Mutating a nanobody against a stress-response A/B barrel protein

The starting design is a 121-residue nanobody (VHH) that has no well-defined position on its target, a stress-response A/B barrel domain-containing protein from Acidobacteriota. All structures and binding effects here are computed rather than measured, and they may be mistaken.

Target sequence: MLLHLVCFKYKPETDAAARTQHRERLAALKTLDGVIDLKVGEDVVRSPRSYDTGLMITFPDRAALDAYAKNPQHVPVAQFGVSLSEHIVSVDFQI

Starting nanobody: EVQLVESGGGLVQPGGSLRLSCAASGFTFSYYGMGWFRQAPGQEREFVAAIISPGGSTDYSDSAEGRFTISRDNAKNTVYLQMNSLKPEDTGVYFCARLPPFGNPREPDVWGQGTQVTVSS

Folding the sequences together gives this model.
């Protein structure tokens, strides 16, 4: 299985309503083909190294991740995240 | 309509430099990662460089690392490839590409038409 981890650091001007909407739209991706499990949440530590929103998705393999990246229902959510964020980082690993 | 139009290709001597440009239109450029790929005669299209959004982090193939620099100007909807210390092995058609959000950056979702680069004495 492949674990897809993403962390979002929002722009200072991204307000709480937009952050909540982003997390809700990410959570809705759990129903997409190839998604085994999906967790999304707001950071609660708020340290100097902390980002603001975390996303974890489990896929069966690399092909499912690649298909998800191009999925028409995922792309608008990803674009929304880009518009709200100053940094986005990810790591993808086998489990 | 999504379009990517490359320019700046040409004939250059070994050790020379070229700067490729790619003008993008028909989409919100700042929301997408961008990349450069190349194809030599009789070869498969291969990854050269990528630059993501937001933040502008870059990735390079082993052959490009240290010689090529990808950059972008979101105000001009343009991505660049500065190619230095060119070798005959760099000869090929260079394609600008739009990258899908998250996932495999080696599988673009939109391709340009390409610009020819020839490194020969």
């Amino acid at each position: 299985m492949l674990l897809h981890l993403v962390c979002f650091k929002y722009k200072p001007e991204t307000d709480a309503a937009a952050r909540t909407q982003h997390r809700e739209r990410l959570a809705a991706l759990k129903t997409l083909d190839g998604v085994i499990d999906l967790k999304v949440g707001e950071d609660v530590v708020r340290s100097p190294r902390s980002y603001d929103t975390g996303l974890m998705i489990t896929f069966p393999d690399r092909a499912a991740l690649d298909a998800y990246a191009k999925n028409p229902q995922h792309v608008p959510v990803a674009q929304f995240g880009v518009s709200l964020s100053e940094h986005i980082v990810s790591v993808d690993f086998q489990i | 309509e999504v379009q990517l139009v490359e320019s700046g290709g040409g004939l250059v001597q070994p050790g020379g430099s070229l700067r490729l440009s790619c003008a993008a239109s028909g989409f919100t450029f700042s929301y997408y990662g961008m990349g450069w790929f190349r194809q030599a005669p009789g070869q498969e299209r291969e990854f050269v460089a990528a630059i993501i959004s937001p933040g502008g982090s870059t990735d390079y193939s082993d052959s490009a690392e240290g010689r090529f620099t990808i950059s972008r100007d979101n105000a001009k909807n343009t991505v660049y490839l500065q190619m230095n210390s060119l070798k005959p092995e760099d000869t090929g058609v260079y394609f600008c590409a739009r990258l899908p959000p998250f996932g495999n950056p080696r599988e673009p979702d939109v391709w340009g038409q390409g610009t020819q680069v020839t490194v020969s004495s």

Residues are numbered sequentially along each chain, without an antibody numbering scheme, and belong to the binder unless identified as the target's. Each step mutates the template, meaning the best design so far, and is judged against it.

Once Y32L is introduced into CDR1, the nanobody becomes a weaker predicted binder. The mutation trades an aromatic ring and its hydroxyl for a smaller aliphatic group. Neither version can be placed reliably on the target, so contacts cannot explain the loss. The starting design remains the template.

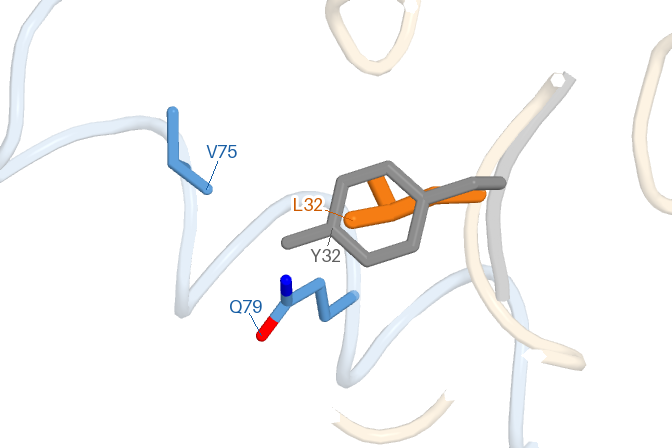
Y32L is shown with the old side chain in gray, the new one in orange, and target Val75 and Gln79 in blue. Each close-up shows one of several predicted models, with close polar atoms joined by dashes; a bond that most other predictions lack is treated as absent in the text.

Predicted binding after F102I, G103R and N104K deteriorates. These mutations remove a ring and a flexible glycine from CDR3 and add two positive charges. The binder still has no settled position, which leaves the cause open, and none is kept.

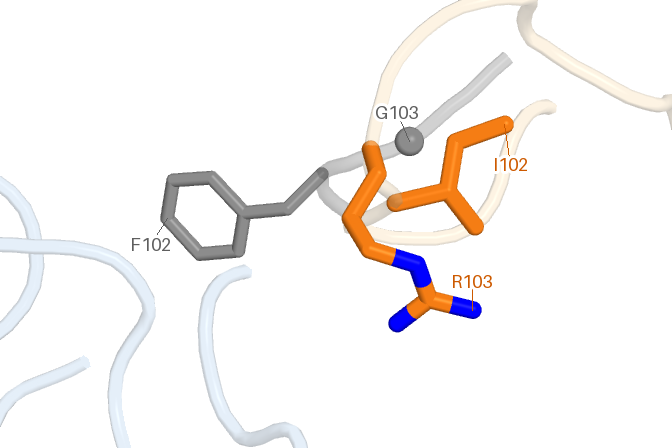
F102I and G103R are shown with the old binder superimposed on the new pose.

The P100L variant, altered in CDR3, is predicted to bind far more strongly than the template. The nanobody now takes up a definite position, with Leu100 against Lys70 on a target helix. Leucine can lie along the hydrocarbon stem of a lysine, and removing proline frees the backbone, so either effect may help seat the loop. This variant becomes the template.

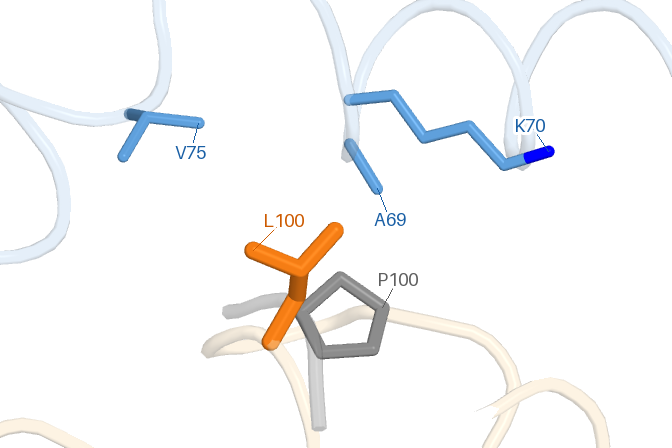
P100L is shown with target Ala69, Lys70 and Val75.

The modelled grip of the variant carrying Y31G, L100F and N104P loosens. In CDR1, Tyr31 rests on target Gln79 and Ser83, whereas glycine only grazes target Gln79 and Val82. Phe100 still meets target Lys70, and Pro104 settles against target Asp66. Nearby, Pro101 gains target Val75, while Phe102 exchanges target Val6 for Val82. The new contacts may not make up for the lost side chain at 31, though no mutation is tested alone. The template stays.

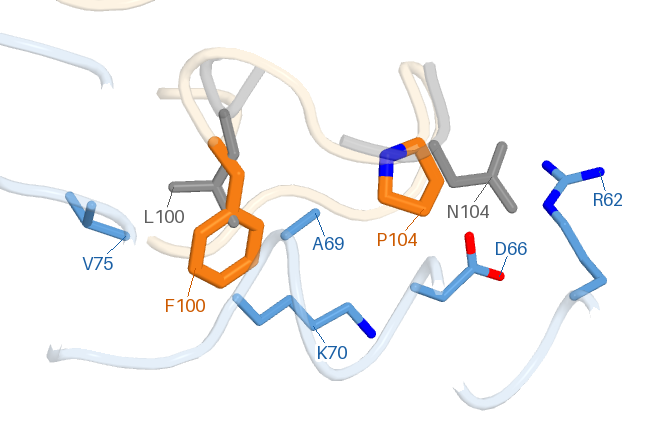
L100F and N104P are shown with target Arg62, Asp66, Ala69, Lys70 and Val75.

Predicted affinity following Y31W, G33A and P101V decreases sharply. In the template, Tyr31 lies on target Gln79 and Ser83, Pro101 of CDR3 touches target Ala78, and Gly33 of CDR1 makes no lasting contact. The variant has no dependable placement. Added bulk or altered loop shape could be responsible, and all three mutations are dropped.

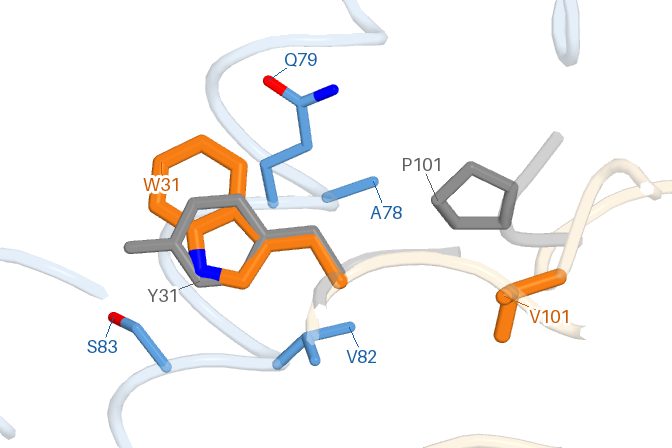
Y31W and P101V are shown with target Ala78, Gln79, Val82 and Ser83.

Once Y31L and P101L are introduced, the nanobody becomes a tighter predicted binder. Leu31 keeps the contacts with target Gln79 and Ser83 and adds Val82, a natural partner for an aliphatic side chain. Leu101 meets target Ala78 as proline did, while Phe102 leaves that alanine and reaches target Ser90. Better nonpolar packing at 31 is a plausible cause, although this step cannot separate the mutations. Both join P100L in the template.

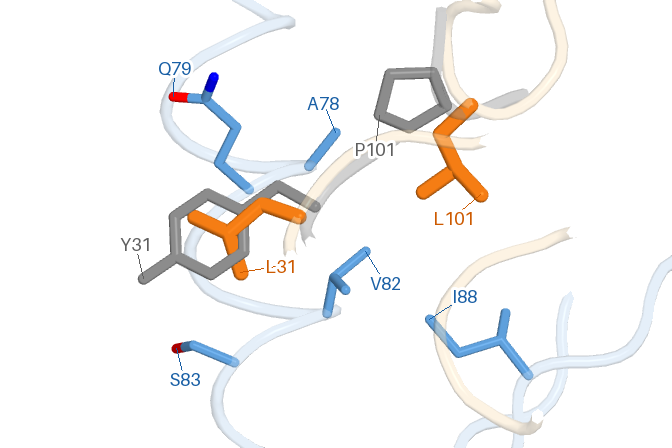
Y31L and P101L are shown with target Ala78, Gln79, Val82, Ser83 and Ile88.

Computed binding after L31I, F102R and E107L deteriorates greatly, and the binder loses its defined position. In the template, Phe102 lies against His4, Val6, Ile88 and Ser90 on the target's strands, a partly nonpolar patch where arginine's charge would probably be costly to bury. However, isoleucine also changes the branching at 31, and leucine replaces a CDR3 glutamate that brushes target Lys70, so the blame may be shared. None is retained.

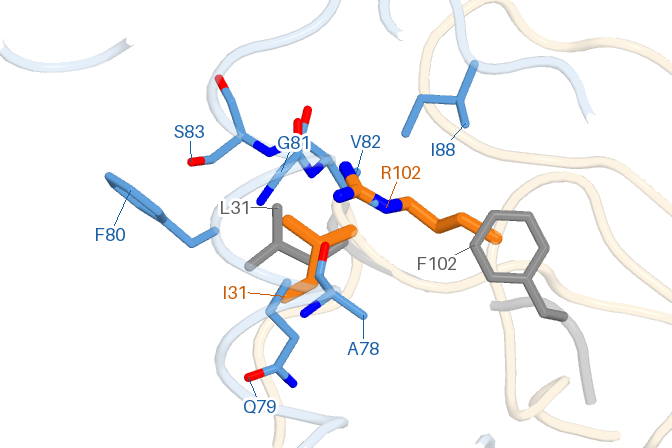
F102R and L31I are overlaid on the earlier design's pose, near target Ala78, Gln79, Val82, Ser83 and Ile88.

The variant with L31Y, P105S and E107D is expected to bind far less strongly than the template. Tyr31 reaches the same target residues as leucine, but neighboring Tyr32 no longer rests on target Gln79. In CDR3, Ser105 gives up proline's faint contact with target Arg62, and Asp107 sits close to target Asp66. Disturbed CDR1 packing and repulsion between the acids may both contribute. The template is unchanged.

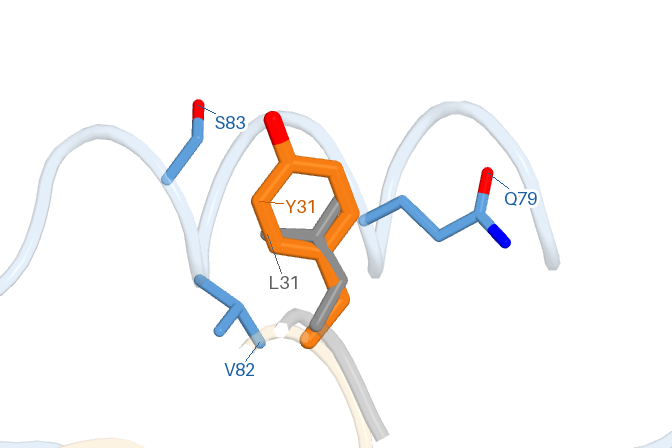
L31Y is shown with target Gln79, Val82 and Ser83.

The predicted grip of the L99K variant neither tightens nor loosens appreciably. Neither leucine nor lysine at this CDR3 position makes a sustained contact with the target, which probably explains why a new charge is tolerated. The template keeps Leu99 at this step.

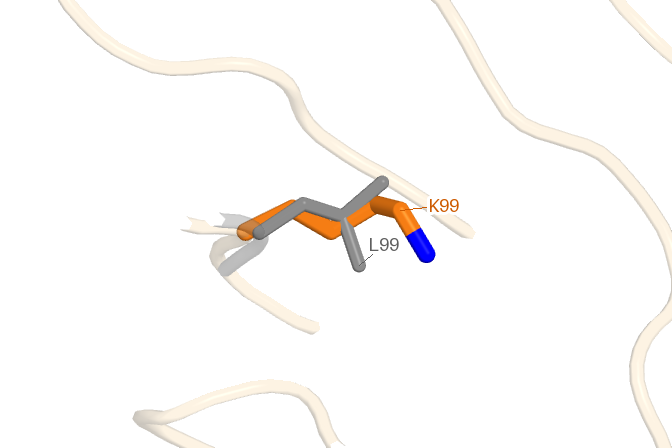
L99K is shown, with no target residue near enough to draw.

Computed affinity following L31N, L100P and N104I decreases steeply, and no clear binding position remains. Polar asparagine replaces the leucine covering target Gln79, Val82 and Ser83, while Asn104 had only glancing contact with target Arg62 and Asp66. Undoing the helpful P100L mutation beside target Lys70 is a likely contributor, though it is not isolated here. The variant is set aside.

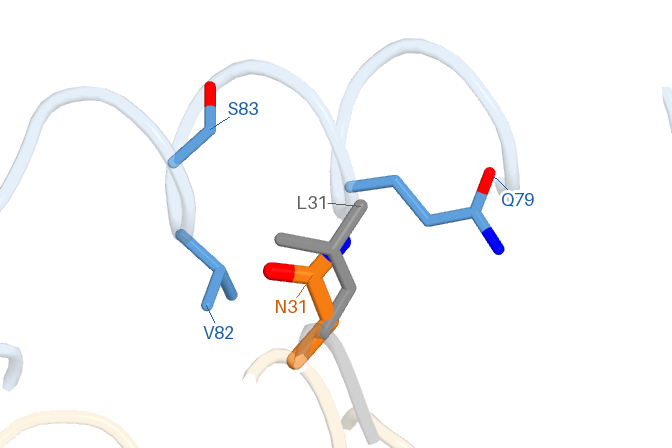
L31N is shown with target Gln79, Val82 and Ser83.

Once L100Q is introduced, the nanobody becomes a far weaker predicted binder. Where leucine leaned on target Lys70, glutamine leaves the binder without a reliable placement. Glutamine, like leucine, lacks proline's backbone constraint, so the earlier gain probably owes much to the nonpolar side chain itself. Leu100 stays.

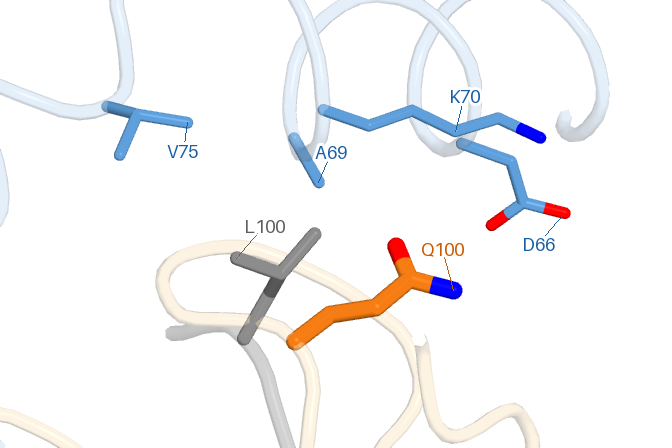
L100Q is overlaid on the earlier design's pose, with target Asp66, Ala69, Lys70 and Val75.

Modelled binding after N104H deteriorates markedly. Asparagine only skims target Arg62 and Asp66, whereas histidine presses against that aspartate. The contacts do not explain so large a loss, a reminder that closer contact need not be favorable. The template keeps Asn104.

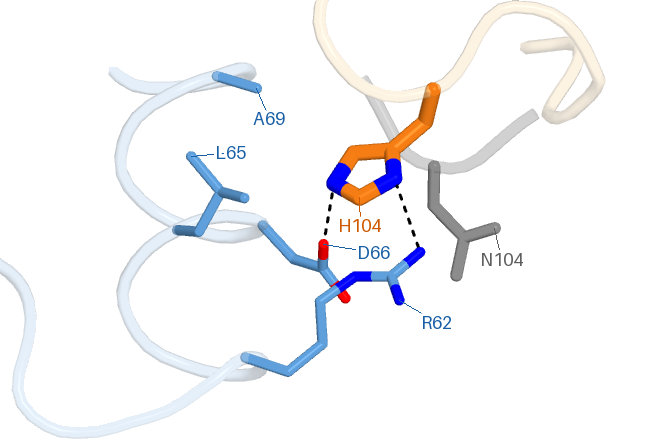
N104H is shown with target Arg62, Leu65, Asp66 and Ala69.

The variant with I52E, L99K and L101P is predicted to bind more strongly than the template. Leu101 touched only target Ala78, while the restored proline also meets target Gln79 and Val82. Leu100 gains target Val75, and Phe102 trades target Ser90 for Ala78. Proline may shape CDR3 to fit the helix, but the credit is uncertain: Glu52 in CDR2 and Lys99 make no persistent target contact, yet could act indirectly. All three mutations enter the template.

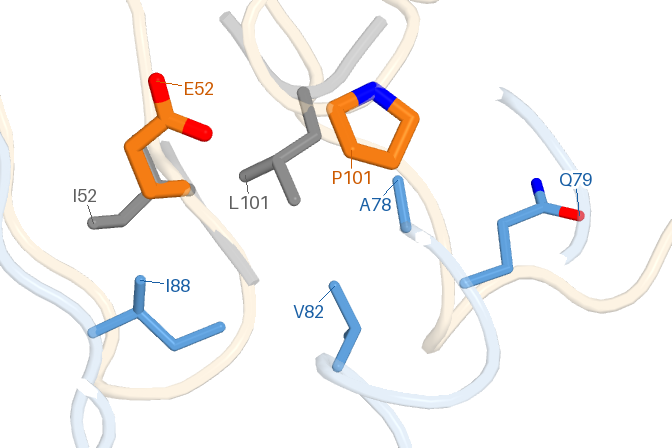
L101P and I52E are shown with target Ala78, Gln79, Val82 and Ile88.

The computed grip of the variant carrying Y32H, L100I and F102R loosens drastically, and its placement becomes uncertain. In the template, Tyr32 hydrogen-bonds to target Gln79, Leu100 spans target Lys70 and Val75, and Phe102 nestles among target His4, Val6, Ala78 and Ile88. Arginine at 102 again accompanies a large loss, but a shorter ring at 32 or different branching at 100 could also matter. The template stands.

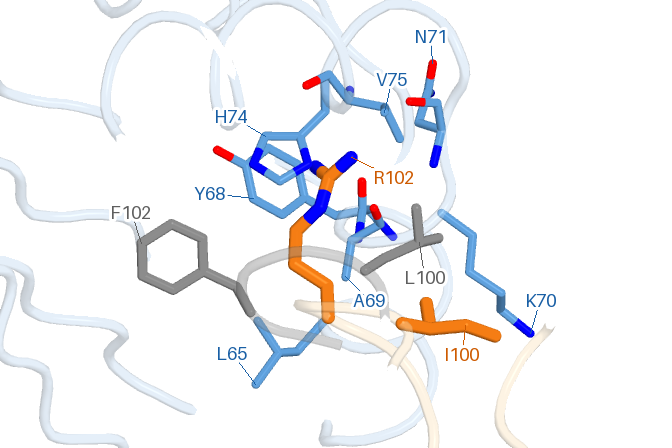
F102R and L100I are overlaid on the earlier design's pose, near target Tyr68, Ala69, Lys70, His74 and Val75.

Predicted affinity following L31Y alone decreases greatly. Tyrosine keeps target Gln79 and Ser83 but misses Val82. The effect spreads to CDR3, where Pro101 loses target Gln79 and Phe102 loses target His4. This step isolates position 31 and suggests that the more compact leucine lets both loops sit well against the target. Leu31 is retained.

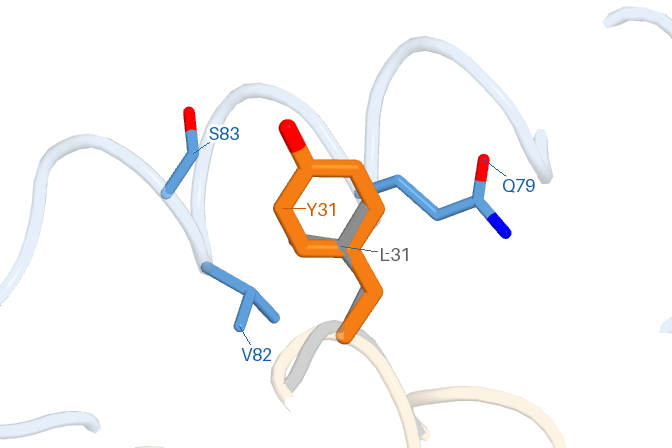
L31Y is shown beside target Gln79, Val82 and Ser83.

Once L31V, Y32N and N104E are introduced, the nanobody becomes a much weaker predicted binder. Val31 keeps leucine's partners, and Glu104 forms a salt bridge with target Arg62. However, Asn32 scarcely reaches target Gln79, losing tyrosine's hydrogen bond and packing, and Phe102 parts from target His4. The salt bridge apparently cannot offset the other changes, and the mutations are discarded.

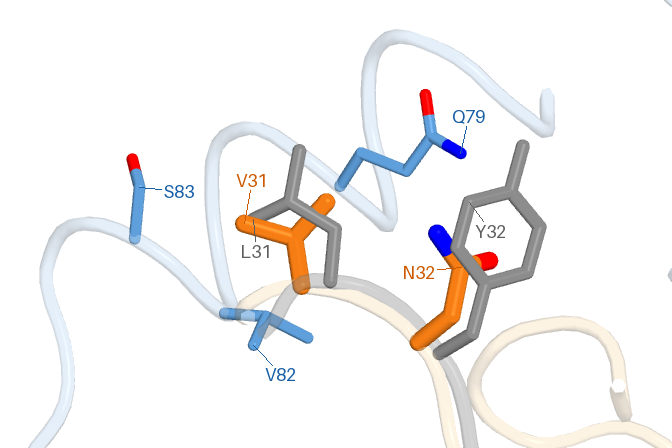
L31V and Y32N are shown with target Gln79, Val82 and Ser83.

Predicted binding after P101H deteriorates severely. Histidine keeps target Ala78 but lacks proline's contacts with target Gln79 and Val82. Leu100 loses target Val75, and Phe102 shifts from target Val6 and Ala78 to target Tyr68 and His74. The larger, polar ring seems to displace its neighbors in the loop, so Pro101 stays.

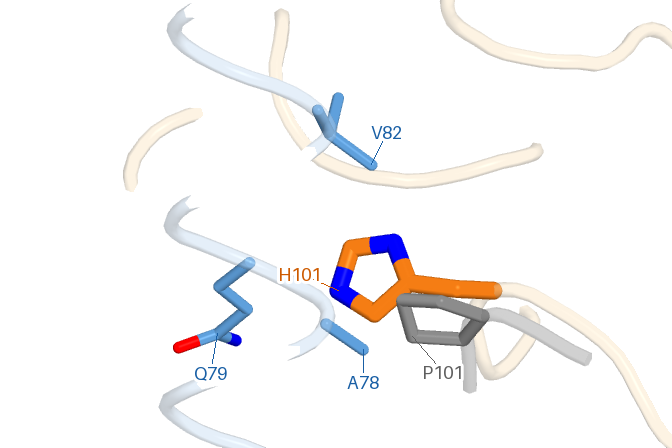
P101H is shown with target Ala78, Gln79 and Val82.

The best design overall carries Y31L, I52E, L99K and P100L, with position 101 back at its original proline. It has a well-defined modelled interface and is predicted to bind far better than the starting nanobody.

Final nanobody: EVQLVESGGGLVQPGGSLRLSCAASGFTFSLYGMGWFRQAPGQEREFVAAIESPGGSTDYSDSAEGRFTISRDNAKNTVYLQMNSLKPEDTGVYFCARKLPFGNPREPDVWGQGTQVTVSS

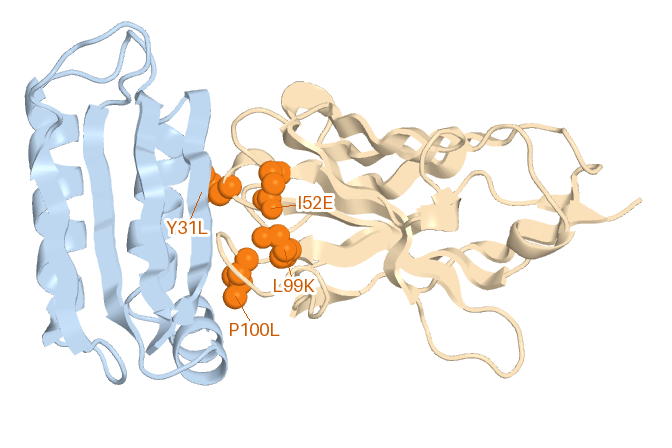
The final complex is shown with the target in pale blue, the binder in pale orange, and side chains that differ from the start as orange spheres.

For this target, the predictions favor closely fitted, largely nonpolar side chains along its helical face and adjoining strands. In CDR1, they favor leucine at 31 against target Gln79, Val82 and Ser83, beside a tyrosine at 32 that hydrogen-bonds to that glutamine. In CDR3, they favor leucine at 100 across target Lys70 and Val75, proline at 101 against target Ala78, Gln79 and Val82, and phenylalanine at 102 reaching target His4, Val6, Ala78 and Ile88. Pro54 of CDR2 covers target Val82 and Ser85 through Ile88. Single mutations support the choices at 31, 32, 100 and 101, whereas Phe102 is changed only in combinations and Pro54 is untested.

The predictions argue against tyrosine at 31, leucine at 32, glutamine or proline at 100, histidine at 101 or 104 and, less certainly, arginine at 102. Charge is tolerated at 52 and 99, away from direct contact. Glu107 remains near the like-charged target Asp66, a possible weakness that no single mutation tests. Above all, the predictions favor mutations that leave neighboring residues well seated, since a new contact can come at the expense of existing ones.